Side-chain replacements in a minibinder against a Paraburkholderia surface antigen protein

The target was a surface antigen domain-containing protein from Paraburkholderia, possibly a single domain of it. Its site combined helices, strands and loops into a largely hydrophobic surface bordered by basic side chains.

Target sequence: MLKSPRILSGLAAAFLLSAGSAAQAANLGFLNDTPASWMTPADYKSLASAVRDSIANKSDGETSNWNNDGLRNPVKMEATITPNKTQKDGDKTCRDSEVVVTAKGQSMTLRPQFCRVGSGAWVYQKKH

Starting minibinder, 63 residues: EEERRRKKEEGLKEAKEHFAKMFEELVEESDDSDDEEFALELFMAFFEEVKDRIIEKFEEEED

A model of the two together, with the target as the first chain:
């Protein structure tokens, strides 16, 4: 009940409405083929900090390394983070971040785009 | 063909339920700071990629 109204906008409502479906003998094989299935909330927060630092402070093509050492996840998670495709349009700056996450011998690649206006906060842009 | 469509739908449902539970946990542990909002946005990028992989898996098996 203490959730921010901004967090509960369209994305949160869509998730809550969809969660009403009963989970039956679901095939977890699709999830187990991706590192995302092993990430915890602490992992997401830690990785997000690394991505934010990268798009704020690193040059295009400059790769940073992240891992979940010190977090309470028995699955070892590692990632590389590389900003690229920096574009400016007036006061707006957009950057892509290539994030390659590896866990349990599997990997996945994300390429989120973040934009800011002036010196404002970086805001994720949905892909298409 | 119908089996493939059913398996795709089951995979998407499984992913949706998993990410919905994780989303609730992430929000429950959040203090609504700007750092927490960035983590939720990155979380959504993971969800979209998992969905795309499931869809592409079943499309790549078509001629």

All structures and binding outcomes described here were predicted computationally, and none was measured.

The binder had two helices. From the second, Phe38 lay against target Ala48, Val51, Arg52, Ile55 and Phe114, while Phe46 sat among target Ala36, Met39, Tyr44, Leu47, Val101, Met108 and Leu110. The first helix ran past target Leu31, Ser37 and Pro41. Each variant was made from the running best, initially the starting design, and compared with it. Replacements always refer to binder residues.

Phe19His/Glu36Val lowered the predicted affinity and was discarded. In the starting binder, Phe19 had rested against target Phe15, and Glu36 had formed a salt bridge with target Lys45. The variant could not be placed reliably on the target, so its contacts were unknown. Losing either the hydrophobic packing or the charge pair may have contributed.

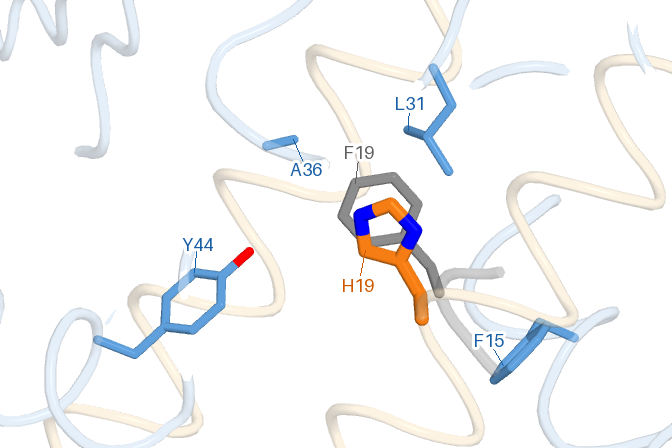
Phe19His, with the old side chain in gray, the new one in orange, and target Phe15, Leu31, Ala36 and Tyr44 in blue. Only one of the repeated predictions is pictured each time, with dashes for its possible hydrogen bonds; the discussion ignores those that don't recur across predictions.

Ala45Ile/Phe46Val left computed binding about the same, and the starting design stayed. Ile45 kept alanine's contact with target Tyr124 and added Leu110 and Pro112, whereas Val46 retained only target Tyr44 and Met108 from the phenylalanine's pocket. Extra packing at one position may have offset the loss at its neighbor, although the two effects were not separated.

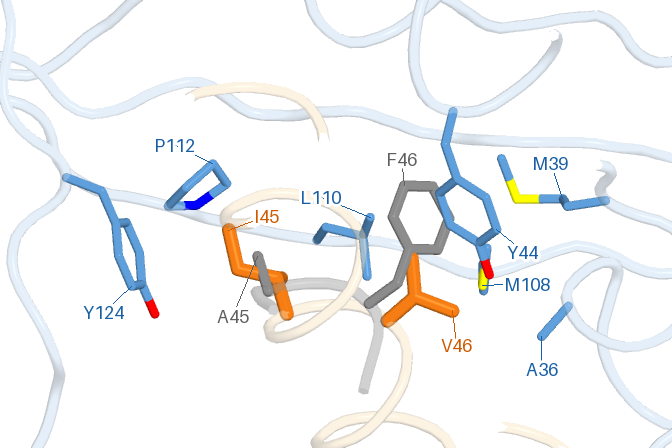
Phe46Val and Ala45Ile near target Tyr44, Met108, Leu110, Pro112 and Tyr124.

With Lys7Glu/Phe38Met, predicted affinity hardly moved, and neither replacement was kept. Lys7 had only grazed target Phe30, and glutamate found no lasting partner. Met38 held on to target Ala48, Arg52 and Phe114 but lost Val51 and Ile55. A flexible hydrophobic chain seemed a passable substitute for the ring, perhaps helped by new hydrogen bonds from binder Asp34 and Asp35.

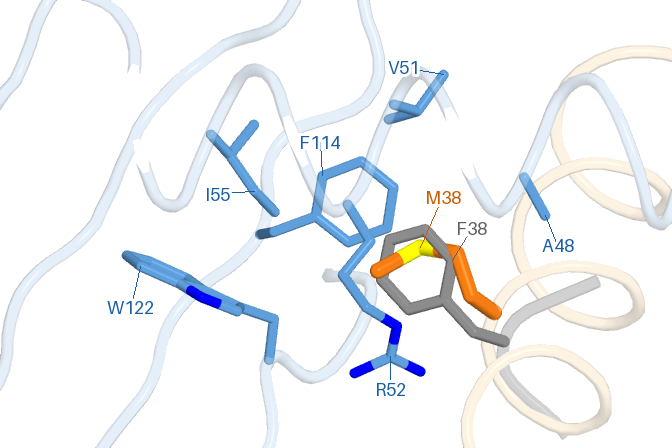
Phe38Met among target Ala48, Val51, Arg52, Ile55 and Phe114.

Met22Leu/Asp34Glu/Glu41Gln raised computed binding and became the running best. On the first helix, Leu22 kept target Pro41 and Tyr44 but gave up Thr40. Asp34 had scarcely reached target Arg52, whereas the longer glutamate formed a salt bridge with it and touched target Ala121. Gln41 preserved the hydrogen bond to the backbone of target Tyr124 and added packing against Val123. Elsewhere, binder Phe38 gained target Trp122, and binder Glu48 paired with target Lys126. Better reach toward the basic rim was a plausible reason, but no replacement could be credited alone.

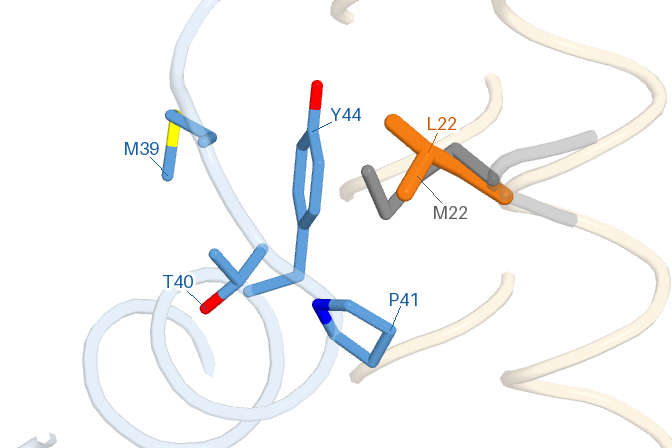
Met22Leu beside target Met39, Thr40, Pro41 and Tyr44.

Glu17His/Asp32Asn/Asp35Leu made no clear difference to predicted affinity and was set aside. Position 17 went from brushing target Ala22 to resting on Ala23, while binder loop position 32 had no stable contact in either form. Leu35 traded the salt bridge with target Arg52 for packing against Ala48, Ser49 and Arg52, possibly an even exchange.

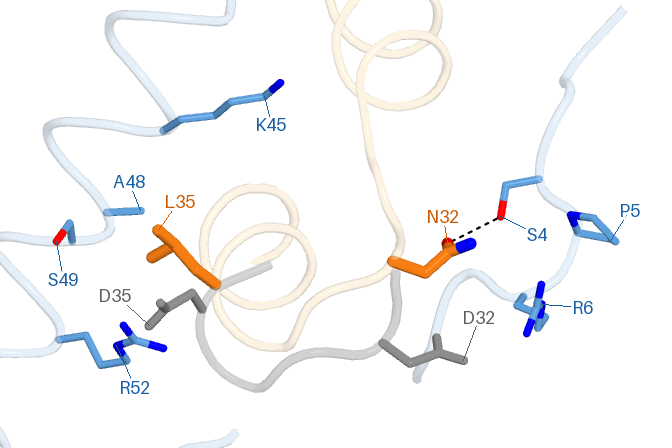
Asp35Leu and Asp32Asn, shown with target Lys45, Ala48, Ser49 and Arg52.

For Glu37Leu/Arg53Gln, computed binding was essentially unchanged, so the running best stood. Leu37 reached target Leu8 from a position that had lacked a regular partner. The shorter Gln53 lost arginine's packing against target Met108 and only skimmed the surface, suggesting that this contact was dispensable or had been compensated.

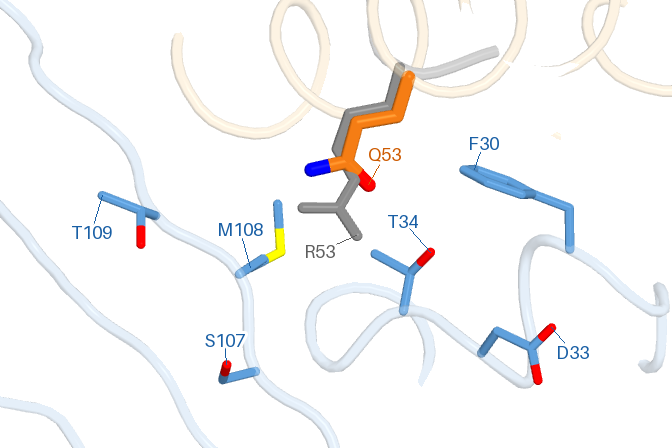
Arg53Gln near target Phe30, Thr34, Ser107 and Met108.

Lys7Trp/Gln41Ile sent computed binding down and was dropped. Trp7 settled against target Asn27, replacing lysine's faint contact with Phe30. Ile41 lay against target Phe114 and Tyr124, but the hydrogen bond to the Tyr124 backbone disappeared, as did the salt bridge from binder Glu48 to target Lys126. A hydrocarbon side chain cannot satisfy a polar backbone group, which may have outweighed the added packing.

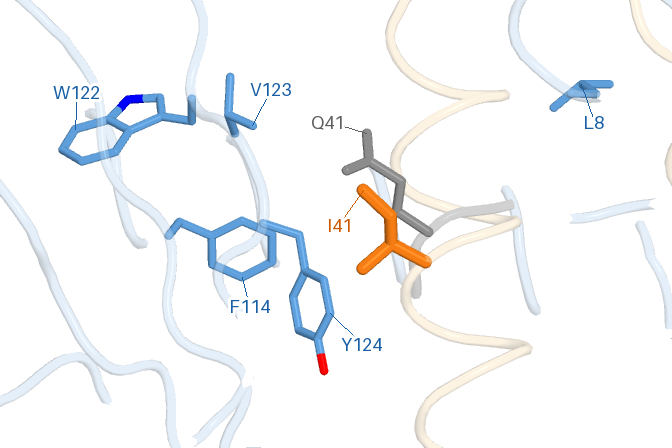
Gln41Ile beside target Phe114, Trp122, Val123 and Tyr124.

Gly11Thr/Phe43Ala gave a higher predicted affinity, and both replacements were carried forward. Gly11 had barely met target Phe30, whereas threonine hydrogen-bonded to target Asn27. Ala43 still touched target Tyr44 despite losing the ring, and binder Phe46 regained target Ala36. Some other contacts vanished, including the pairing of binder Glu48 with target Lys126. Removing a flexible glycine may have steadied the first helix, or trimming position 43 may have let the second sit more comfortably.

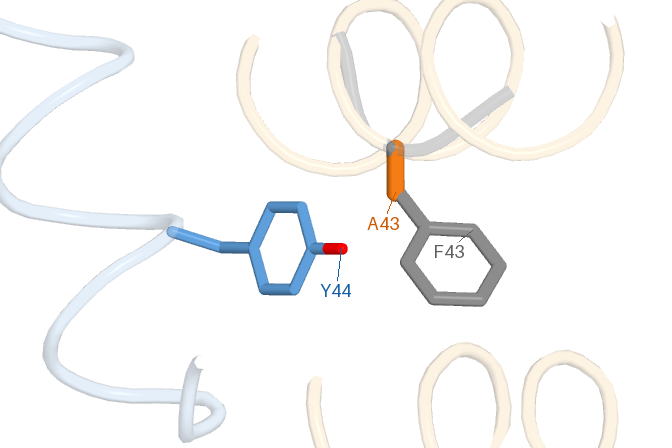
Phe43Ala next to target Tyr44.

Glu29Gln/Ala45Ile produced about the same computed binding and was not retained. Gln29 lost the salt bridge with target Lys45. Ile45 added target Leu110 and Phe114 to alanine's Pro112 and Tyr124, but neighboring binder Met44 came off Tyr124. The larger side chain appeared to redistribute packing without a net benefit.

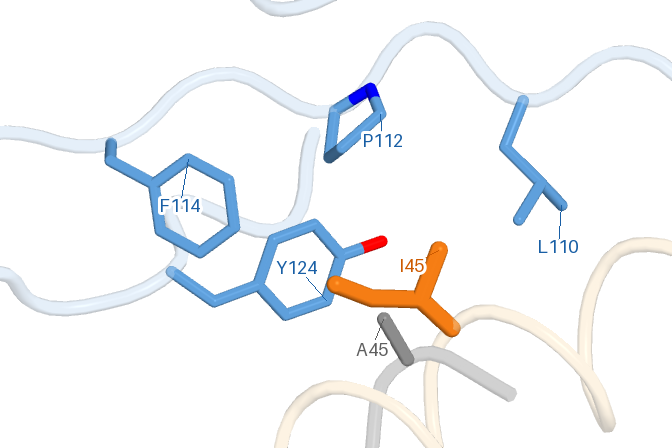
Ala45Ile among target Leu110, Pro112, Phe114 and Tyr124.

After Glu14Ser/Lys57Tyr, predicted affinity remained similar, and the variant was left behind. Ser14 kept glutamate's contact with target Asn27 and added a hydrogen bond, while Tyr57 lay on target Phe30 as lysine had. A hydrogen bond at an interface edge often gains little because it replaces one to water, which may have applied here.

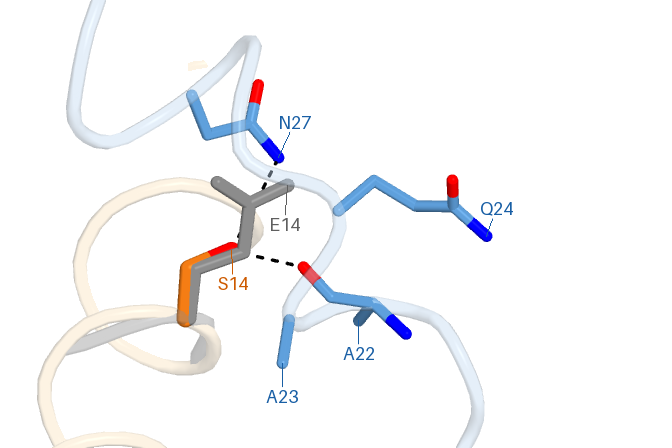
Glu14Ser near target Ala23, Gln24 and Asn27, with the old binder overlaid on the new pose.

Ala45Val/Arg53Leu had no appreciable effect on computed binding and was not adopted. Valine extended alanine's contacts to target Leu110. Leu53 gave up both the hydrogen bond to the backbone of target Ser107 and the packing against Met108, again suggesting that the binder could manage without this arginine.

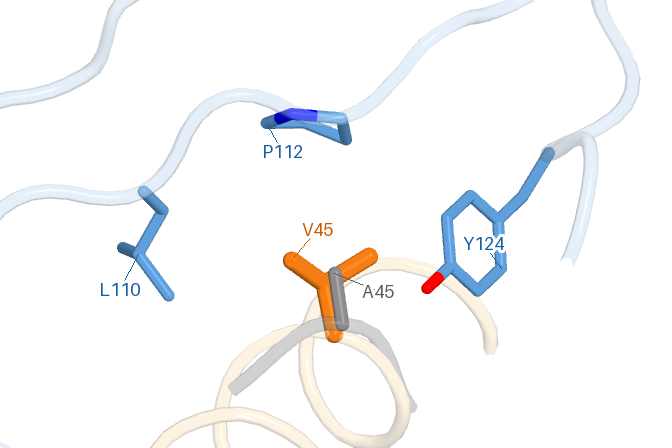
Ala45Val beside target Leu110, Pro112 and Tyr124.

With Glu1Ser/Glu29Gln, computed binding went up, making this the running best. Position 1 had no persistent target contact before or after. Gln29 exchanged the salt bridge to target Lys45 for a hydrogen bond. These contacts did not explain the gain, and Glu29Gln had brought none when paired with Ala45Ile.

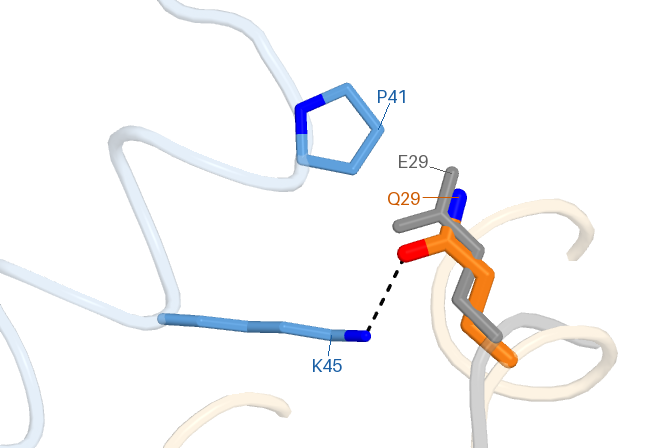
Glu29Gln near target Pro41 and Lys45, with the old binder overlaid on the new pose.

Val50Trp/Arg53Tyr gave a far lower predicted affinity and was rejected. Val50 had made only glancing contacts, whereas tryptophan pressed against target Leu31, Ala36, Ser37 and Met108 and hydrogen-bonded to Thr34. Tyr53 rested on target Phe30 and lost the bond to the Ser107 backbone. Since other replacements of Arg53 had been tolerated, the likelier problem was the bulk of one or both rings, despite their new contacts.

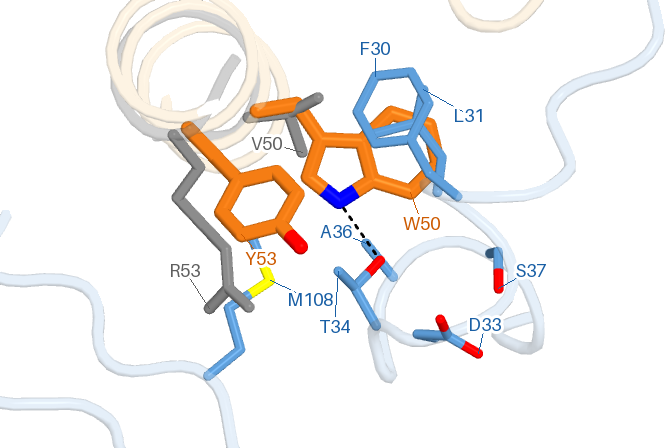
Val50Trp and Arg53Tyr among target Phe30, Leu31, Thr34, Ala36, Ser37 and Met108.

Ala45Ile/Glu49Gln left predicted affinity level, and the running best stayed. Isoleucine again added target Leu110 and Phe114 while binder Met44 lost target Tyr124. Gln49 lay against target Met108 and Leu110 just as glutamate had, implying that this contact depended little on charge.

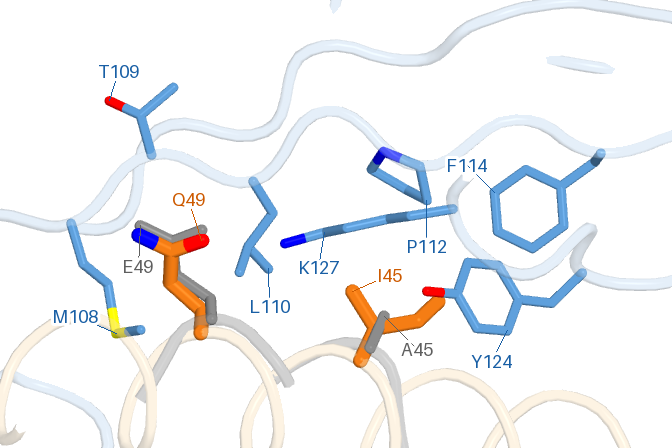
Ala45Ile and Glu49Gln near target Met108, Leu110, Pro112, Phe114 and Tyr124.

For Glu14Ala/Glu49Gln, computed binding held roughly steady, and neither replacement was taken up. Alanine lost the hydrogen bond to target Asn27, and Gln49 added target Thr109 to the existing Met108 and Leu110 contacts. Together with the earlier serine variant, this suggested that binder position 14 was permissive.

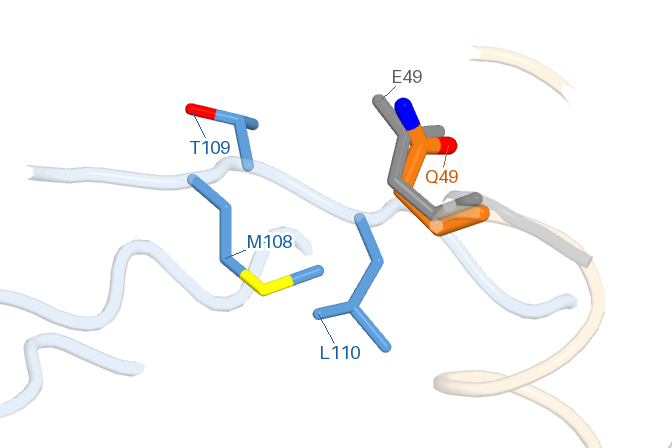
Glu49Gln alongside target Met108, Thr109 and Leu110.

Ala39Thr/Ile55Arg moved predicted affinity higher and became the running best. Ala39 had touched only target Lys45, while the branched threonine also reached Tyr44 and Ala48, plausibly filling a small gap against that target helix. Binder position 55 had no sustained target contact in either form, although arginine might have helped indirectly by suiting a solvent-facing position.

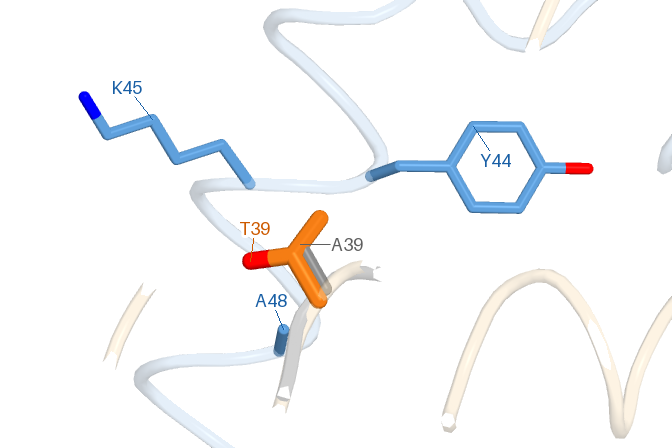
Ala39Thr beside target Tyr44, Lys45 and Ala48.

With Phe46Gln/Arg53Glu, computed binding fell sharply, and the variant was discarded. Gln46 hydrogen-bonded to target Tyr44 but lost Met39, Leu47 and Val101. Glu53 lost arginine's hold on target Ser107 and Met108, and binder Phe38 slipped off target Trp122. The variant carrying the smaller Val46 had been tolerated, so burying a polar amide seemed a better explanation than lost size alone. The charge reversal at position 53 may also have contributed.

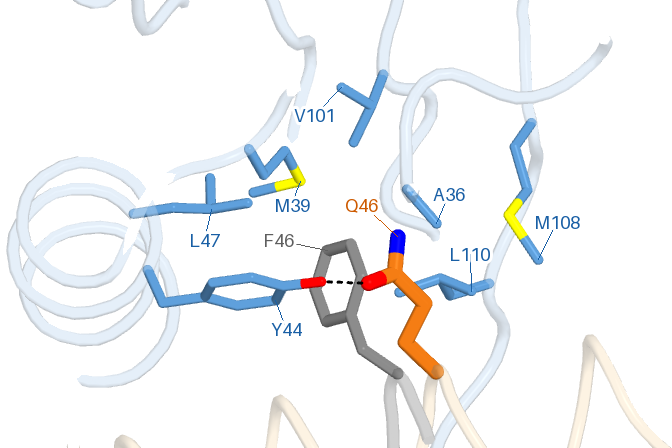
Phe46Gln among target Met39, Tyr44, Leu47, Val101, Met108 and Leu110.

Glu25Lys/Ala45Ile yielded a comparable predicted affinity and was not kept. Position 25 stayed against target Pro41 despite its reversed charge. Ile45 once more gained target Leu110 and Phe114 as binder Met44 lost target Tyr124, and binder Glu34 lost its packing against target Arg52. The gains and losses apparently balanced.

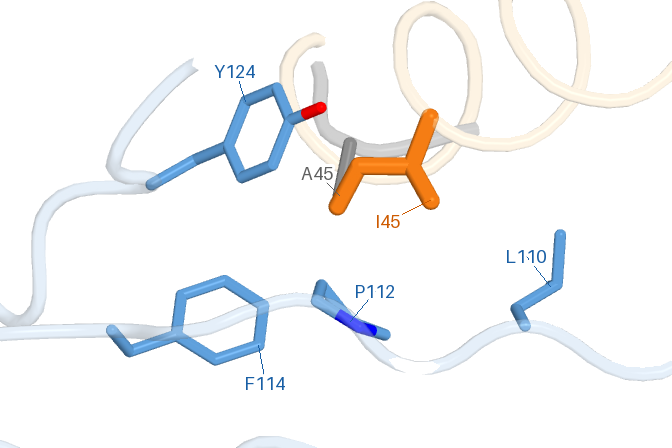
Ala45Ile with target Leu110, Pro112, Phe114 and Tyr124.

The best design overall carried Glu1Ser/Gly11Thr/Met22Leu/Glu29Gln/Asp34Glu/Ala39Thr/Glu41Gln/Phe43Ala/Ile55Arg. Its predicted affinity was far higher than that of the starting design, and its interface was modelled with confidence.

Final sequence: SEERRRKKEETLKEAKEHFAKLFEELVEQSDDSEDEEFTLQLAMAFFEEVKDRIREKFEEEED

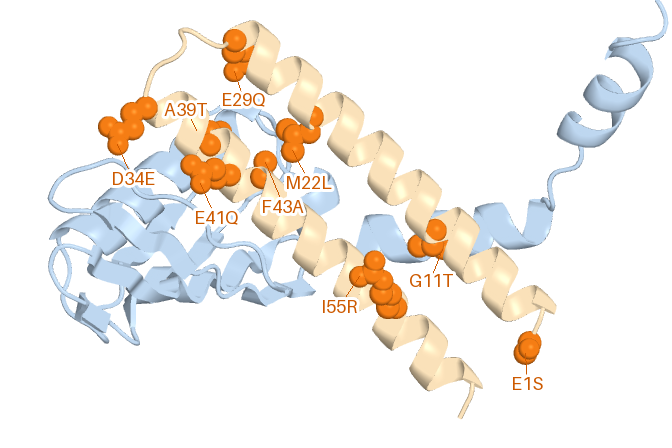
The whole final complex, with the target in pale blue, the binder in pale orange, and side chains that differ from the start as orange spheres.

The predictions favored a binder whose second helix carried a hydrophobic core: Phe38 against target Val51, Ile55, Phe114 and Trp122, Leu42 against target Leu47 and Ala48, and Phe46 in the pocket around target Tyr44 and Met108. Variants with methionine at binder position 38 or valine at 46 held their ground, so nonpolar character appeared more important than a ring.

Around that core, the favored binder had glutamate at 34 to reach target Arg52, glutamine at 41 to bond with the backbone of target Tyr124, threonine at 39 and alanine at 43. Its first helix offered Thr11 to target Phe30 and Leu22 to target Pro41 and Tyr44. These residues arrived in combinations, so their individual value remained an inference. Alanine sufficed at binder position 45, and positions 14, 25, 49 and 57 accepted the alternatives tried.

With the same caution, the predictions argued against a polar side chain at binder position 46, losing the hydrogen bond at 41, placing large aromatics at both 50 and 53, and giving up Phe19 and Glu36 together.